The target is the DNA-binding transcriptional regulator BolA from Pseudomonadota.

Target sequence: MSTQQAIEQKLTSAFDSQHLMVENESHKHNVPPNSETHFKVTLVSPEFEGQGKVKRHQAIYKILADEMSGGVHALALHVYSPQEWEASGEAAPDSPNCMGGSKNDPAFASGGGQ

Starting minibinder: QFYSLYREKNLVFLRLGPDKPYYLFFFNPDGRIKNAVRLDEKKDEQVFLPSFRGKSLEEAIEIILQ

Folding the sequences together gives this model.
């Protein structure tokens, strides 16, 4: 089973979703061909209604902890309640890293506090 | 400096307090960080932190609290 298929199955099992898209974005990074290291996940579920973004993200990363401890380097989450999804025009934004990959890393541990 | 940790298997959540980011750490079986994510409710953002790879939990907390 591919990493993408595992992510799709775990999220489908965990949430009542109105929309789920899992996109392998590894090709946008300097990695070998057919890598499964960078993903974008769009998930729309009524279970997110009234729940803050950090709790949504924590729940999803907990479900995908094996993947995040395995080969996945980055997994960007775009998660919505149905009401939020409708208000967004039913389109996920582009990943923050699609313009530059890991370019913000060099100073992150120190630069964020400098 | 106050913080709280919640551990579940190979995952640790680090909470620094109100209005501060949260951190999630994913660990290799050897106890070293494989992946780290910072979550910020106010900015609605997730930042992946490859510079934490290979560090122990204690080292990561020291960096964050410095």
């Amino acid at each position: 089973m591919s990493t993408q298929q595992a992510i799709e199955q775990k999220l489908t099992s965990a949430f009542d979703s109105q929309h789920l898209m899992v996109e392998n974005e590894s090709h946008k990074h300097n990695v070998p061909p057919n890598s499964e290291t960078h993903f974008k996940v769009t998930l729309v579920s009524p279970e997110f209604e009234g729940q803050g973004k950090v709790k949504r993200h924590q729940a999803i990363y907990k479900i995908l902890a094996d993947e995040m401890s395995g080969g996945v380097h980055a997994l960007a989450l775009h998660v919505y309640s149905p009401q939020e999804w409708e208000a967004s025009g039913e389109a996920a934004p582009d990943s923050p890293n699609c313009m530059g990959g890991s370019k913000n890393d060099p100073a992150f541990a120190s630069g964020g506090g400098q | 400096q106050f913080y709280s940790l919640y551990r579940e298997k190979n995952l640790v959540f680090l909470r620094l307090g109100p209005d501060k980011p949260y951190y999630l750490f994913f660990f290799n079986p050897d106890g070293r960080i494989k992946n780290a994510v910072r979550l910020d409710e106010k900015k609605d953002e997730q930042v992946f932190l490859p510079s934490f790879r290979g560090k122990s939990l204690e080292e990561a907390i020291e960096i964050i609290l410095q």

All structures and outcomes here are predictions, with no affinity measurements behind them.

## Design 1

The swaps are Phe26Asn and Glu41Arg. Binder Phe26, on strand 3, rests against target Tyr61, Ala65, Met68 and Ser69, while loop residue Glu41 touches target Val54 and hydrogen-bonds to the Lys53 backbone.

The design ranks far worse, with no reliable bound model. Asparagine probably covers that largely nonpolar patch poorly, and arginine may be repelled by Lys53.

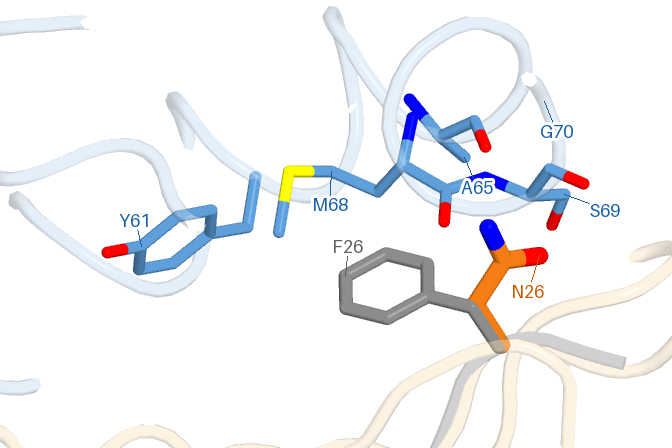
Phe26Asn overlaid on the earlier pose near target Tyr61, Ala65 and Met68, with the old side chain gray, the new one orange and target residues blue. In every panel, a dashed line is a polar contact in that particular model; the description keeps to bonds found in a majority of the models.

## Design 2

Lys34Leu and Leu39Ala alter strand 4, where the old residues touch target Ser69 and the Val54/His57 pair, respectively. Phe48Val replaces a loop ring lying against target Tyr61, Ala74, Leu75 and Ala76.

This is a poorer predicted binder, and its pose shifts. Leu34 still meets Ser69, but Ala39 loses contact and Val48 reaches only His73 and Ala74. Reduced hydrophobic coverage is a likely cause.

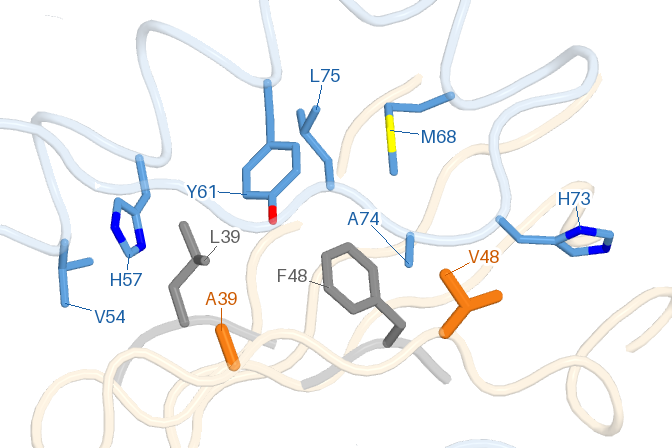
Phe48Val and Leu39Ala with target Val54, His57, Tyr61, His73 and Ala74.

## Design 3

Phe26Gln replaces the ring over target Tyr61 and Met68, Leu39Met changes the contact with target Val54 and His57, and Val47Tyr alters a loop residue with no lasting contact.

It underperforms badly in silico and cannot be placed with confidence. A polar amide at binder position 26 is again suspect, though it is not tested alone.

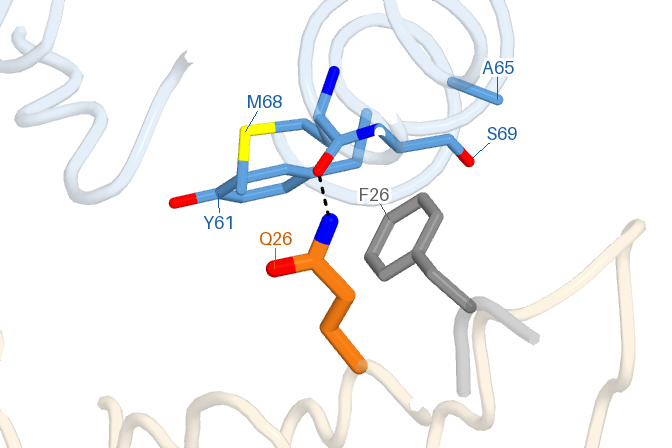
Phe26Gln with target Tyr61, Ala65, Met68 and Ser69.

## Design 4

Phe13Glu changes a strand 2 residue touching target Gln58. Ile64Leu lies in the binder's helix, without steady target contact.

The pair is predicted to boost binding and becomes the working design. Glu13 hydrogen-bonds to Gln58 and forms a salt bridge with target Lys62, while binder Asn10 gains a hydrogen bond to target Asp66. These polar links may help, but Leu64, still out of contact, could contribute through the fold.

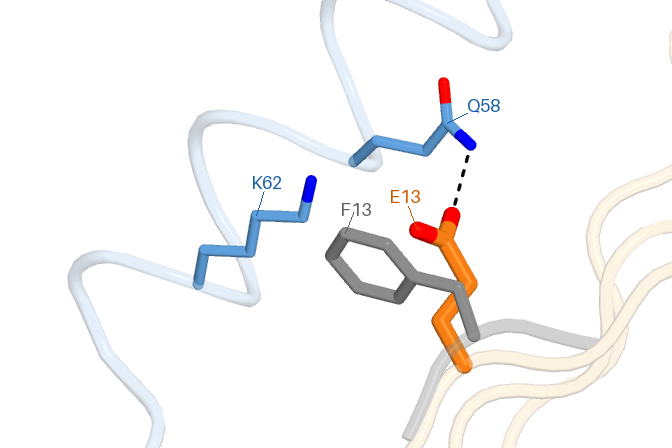
Phe13Glu with target Gln58 and Lys62.

## Design 5

The swaps are Tyr22Trp, Lys34Phe and Gln46Lys. Binder Tyr22, on strand 3, touches target Val54 and Gln58, and Lys34 meets target Ser69 and Gly70. Loop residue Gln46 hydrogen-bonds to target Tyr61 and the Leu77 backbone.

The result ranks far worse, and its placement is uncertain. Lysine cannot reproduce an amide's pairing of donor and acceptor, and the bulkier rings may also fit poorly.

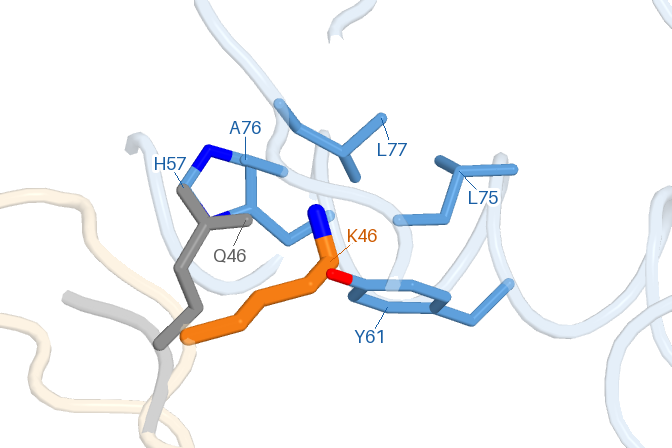
Gln46Lys overlaid on the earlier pose near target His57, Tyr61 and Leu77.

## Design 6

Val12Ile changes a strand 2 residue without target contact, and Glu13Tyr replaces the partner of target Gln58 and Lys62.

Together they are predicted to diminish binding sharply. Tyr13 touches only Gln58, and binder Tyr6 also loses target Lys62. Since phenylalanine served here at the start, a ring alone hardly explains so large a drop; the hydroxyl or Ile12 may matter.

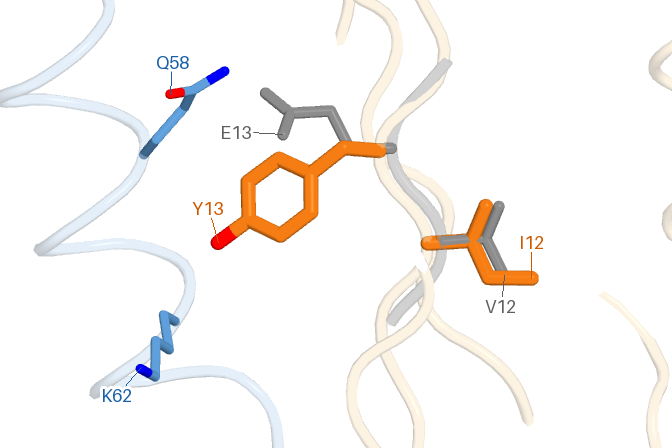
Glu13Tyr and Val12Ile with target Gln58 and Lys62, the old binder overlaid on the new pose.

## Design 7

This design combines Tyr6Asp, Phe27Asp and Asn35Trp. Binder Tyr6, on strand 1, touches target Lys62, and the Phe27 backbone bonds to target Ser69. Asn35, on strand 4, hydrogen-bonds to the target backbone at Val72 and His73.

It is a much poorer predicted binder, lacking a credible bound structure. Tryptophan probably cannot replace the small amide's bonds, and the aspartates may unsettle the binder's sheet.

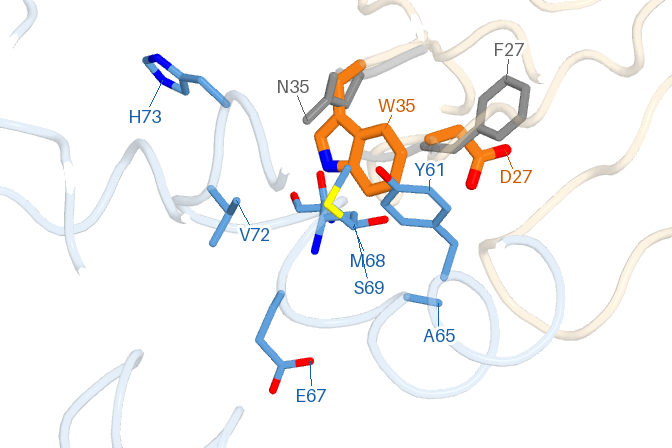
Asn35Trp and Phe27Asp overlaid on the earlier pose near target Met68, Ser69, Val72 and His73.

## Design 8

Glu13Gln removes the charge facing target Lys62, and Tyr22Leu replaces the ring against target Val54 and Gln58.

The ranking is about level, so the working design stays. Gln13 keeps the hydrogen bond to Gln58 without the salt bridge, and Leu22 touches only Gln58. Neither that bridge nor a ring at binder position 22 appears essential.

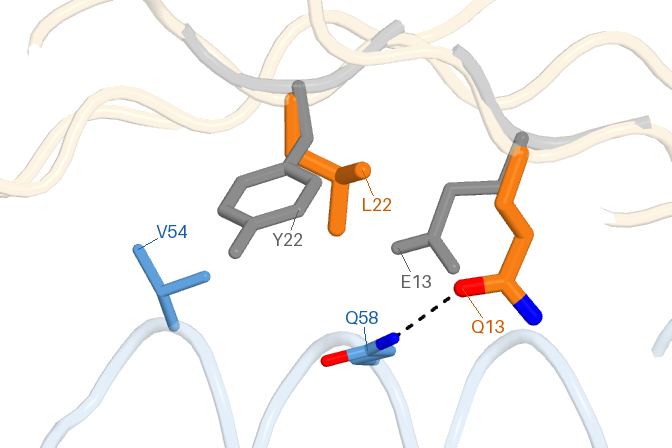
Glu13Gln and Tyr22Leu with target Val54 and Gln58, the old binder overlaid on the new pose.

## Design 9

Phe26Tyr adds a hydroxyl to the ring over target Tyr61 and Met68. Glu45Lys changes a loop residue without contact, and Gln46His replaces the amide bonded to target Tyr61 and Leu77.

The design ranks far worse, with no dependable pose. The hydroxyl may be costly to bury, or histidine may miss glutamine's bonding geometry.

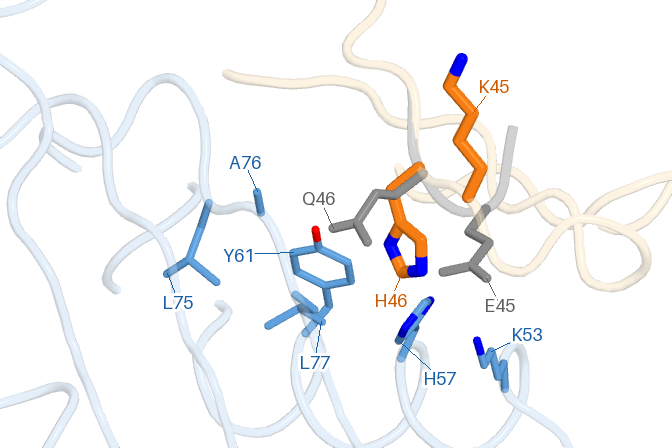
Gln46His and Glu45Lys overlaid on the earlier pose near target Lys53, Tyr61 and Leu77.

## Design 10

Leu39Phe enlarges a side chain touching target Val54, His57, Gln58 and Tyr61. Arg53Glu reverses the charge of a binder loop residue that grazes target His73.

This underperforms in silico. Phe39 keeps the same partners and Glu53 has none. Binder Val37 loses target Tyr61 and Gln46 loses target Ala76, hinting that the ring displaces its neighbors.

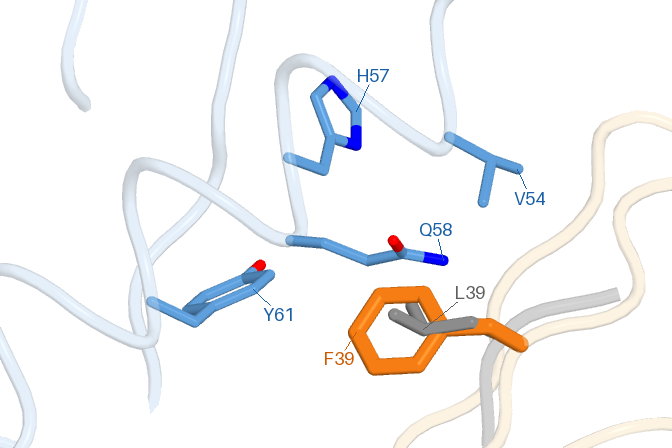
Leu39Phe with target Val54, His57, Gln58 and Tyr61, the old binder overlaid on the new pose.

## Design 11

The swaps are Glu13Phe, Tyr22Phe and Leu24Ala. Binder Glu13 bonds to target Gln58 and Lys62, Tyr22 touches target Val54 and Gln58, and Leu24, on strand 3, leans against target Tyr61.

The combination ranks far better and becomes the working design. Phe13 lies along Gln58 and Lys62, Phe22 keeps Val54, and Ala24 makes no steady contact. Binder Leu11 gains target Ala65, while Gln46 trades its hydrogen bond to Tyr61 for one to target His57. The smaller alanine may let the sheet settle around Tyr61, with Phe13 covering the lysine's nonpolar stem, but no swap is isolated.

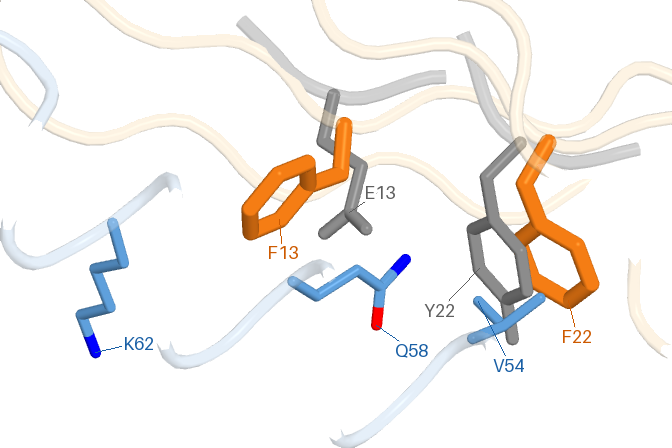
Glu13Phe and Tyr22Phe with target Val54, Gln58 and Lys62.

## Design 12

Phe26Tyr, Leu39Ser and Phe48Tyr alter three binder residues that all touch target Tyr61. Both rings also meet target Met68, and the leucine meets Val54 and His57.

Predicted binding falls steeply, and no convincing complex emerges. Each swap puts a hydroxyl into a hydrophobic contact, where shedding water is probably costly.

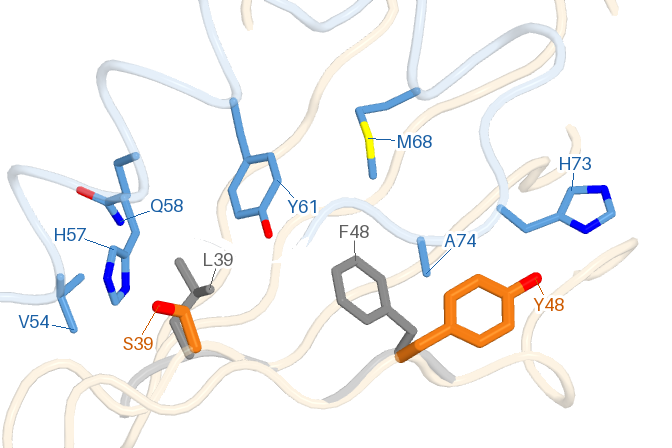
Phe48Tyr and Leu39Ser overlaid on the earlier pose near target Val54, His57, Tyr61 and Met68.

## Design 13

Tyr3Asp changes a loop residue without target contact, and Phe22Tyr restores the hydroxyl on the ring beside target Val54.

In silico it roughly ties the working design, which is kept. Tyr22 still touches Val54, and Asp3 makes no contact. This suggests Tyr22Phe contributes little to the gain in design 11.

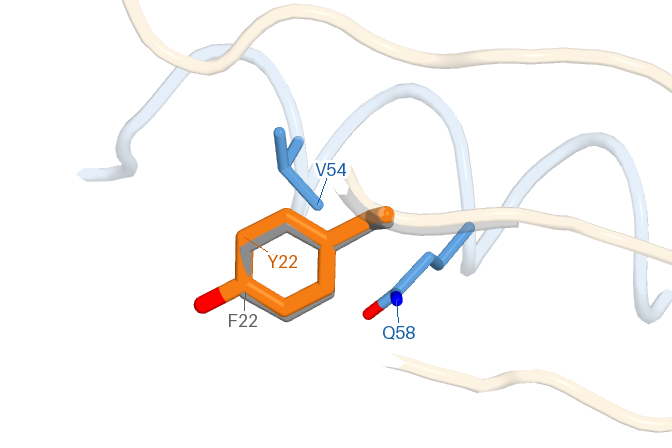
Phe22Tyr with target Val54 and Gln58.

## Design 14

Phe13Met replaces the ring along target Gln58 and Lys62. Asp44Ile and Gln46Phe alter loop residues that both hydrogen-bond to target His57, with Asp44 also bonding to His78 and Gln46 to the Leu77 backbone.

It is a far poorer predicted binder, with a shifted pose. Met13 keeps its partners, but Ile44 touches only target Lys53, and Phe46 moves to Lys53, Val54 and His57. Nonpolar side chains cannot supply the loop's hydrogen bonds, a likely reason for the drop.

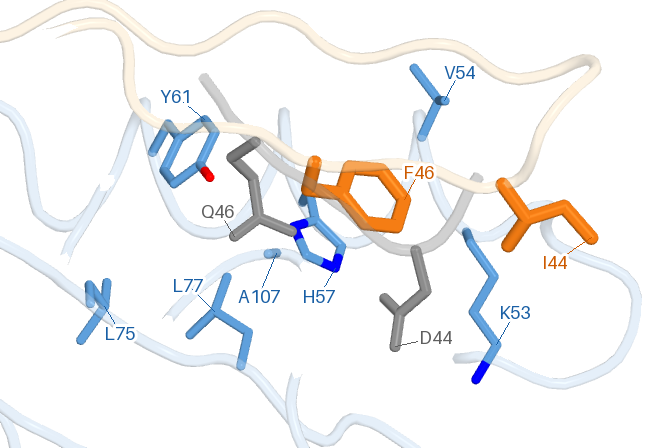
Gln46Phe and Asp44Ile with target Lys53, Val54, His57 and Leu77.

## Design 15

Leu11Gly removes a strand 2 side chain touching target Lys62 and Ala65. Leu16Pro changes a loop residue without steady contact.

The pair ranks much worse and leaves the binding mode unresolved. Glycine gives up hydrophobic contact and favors strands poorly, while proline may distort the loop.

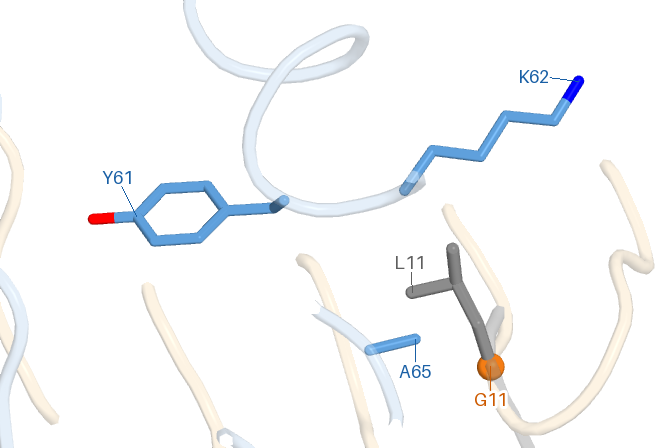
Leu11Gly overlaid on the earlier pose near target Tyr61, Lys62 and Ala65.

## Design 16

The swaps are Asn10Arg, Asn28Ala and Gln46Met. Binder Asn10, in a loop, hydrogen-bonds to target Asp66 and Ser69, Asn28 on strand 3 grazes Ser69, and Gln46 bonds to target His57 and Leu77.

They are predicted to diminish binding. Arg10 and Ala28 only brush Ser69, and Met46 leaves Leu77 to lie against target Lys53, Val54 and His57. Lost hydrogen bonds at binder positions 10 and 46 plausibly explain it.

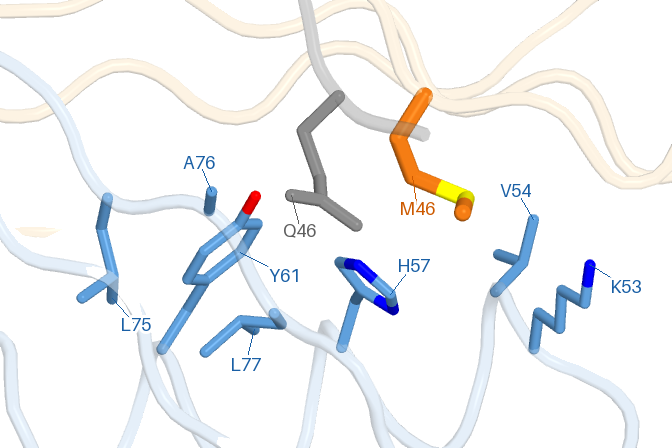
Gln46Met with target Lys53, Val54, His57 and Leu77.

## Design 17

Phe27Val changes a residue whose backbone bonds to target Ser69, and Asp44Gln replaces the partner of target His57 and His78. Phe48Trp enlarges the ring against target Tyr61, Met68, Ala74 and Leu75.

The design underperforms heavily in silico. Val27 keeps its bond and Trp48 adds one to the Leu75 backbone, but Gln44 loses both histidines, and binder Tyr6 loses target Lys62. Those losses, or crowding by tryptophan, may outweigh the new bond.

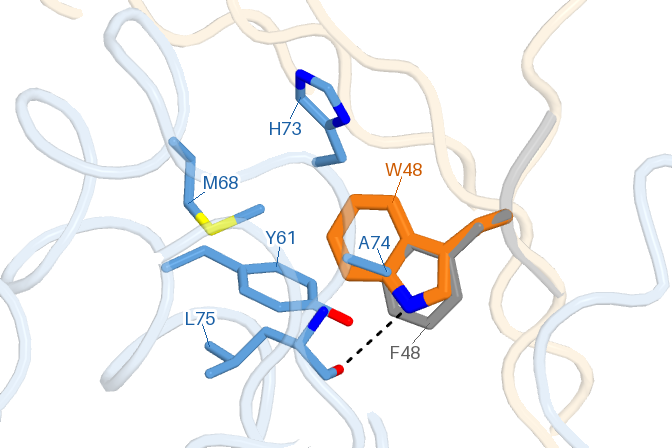
Phe48Trp with target Tyr61, Met68, Ala74 and Leu75, the old binder overlaid on the new pose.

## What BolA wants from a binder

Design 11 is the best overall, ranking far better than the start with a confidently modeled interface. It carries Tyr22Phe, Leu24Ala and Ile64Leu, with position 13 back at phenylalanine.

Final sequence: QFYSLYREKNLVFLRLGPDKPFYAFFFNPDGRIKNAVRLDEKKDEQVFLPSFRGKSLEEAIEILLQ

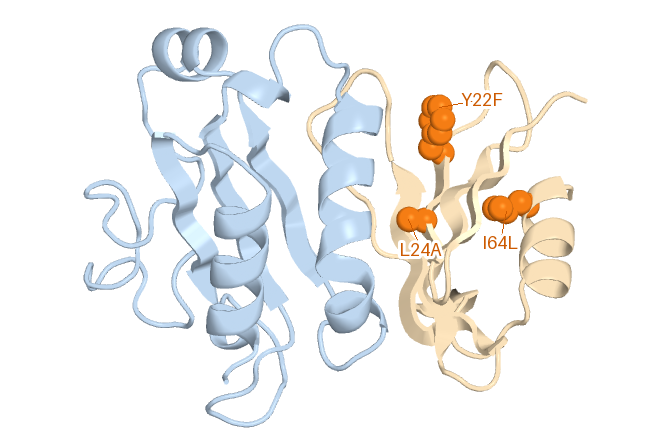
The final complex, with the target pale blue, the binder pale orange and side chains differing from the start as orange spheres.

The predictions favor a hydrophobic binder face around target Tyr61 and Met68: phenylalanine at positions 26 and 48, leucine at 39 and valine at 37. The best design pairs these with a small alanine at 24, and with Leu11 and Phe13 along target Lys62. Binder position 22 appears tolerant of phenylalanine, tyrosine or leucine.

Around that core, the models favor well-placed polar groups. Binder Asp44 and Gln46 engage target His57, His78 and the Leu77 backbone. Binder Asn35 bonds to the target backbone at Met68, Val72 and His73, Asn10 reaches target Asp66 and Ser69, and Tyr6 and Glu8 hold target Lys62.

The predictions disfavor polar groups at binder position 26, shrinking or enlarging 39 and 48, glycine at 11, and replacing Asn35, Asp44 or Gln46. Because every design combines swaps, these preferences remain inferences about the individual positions.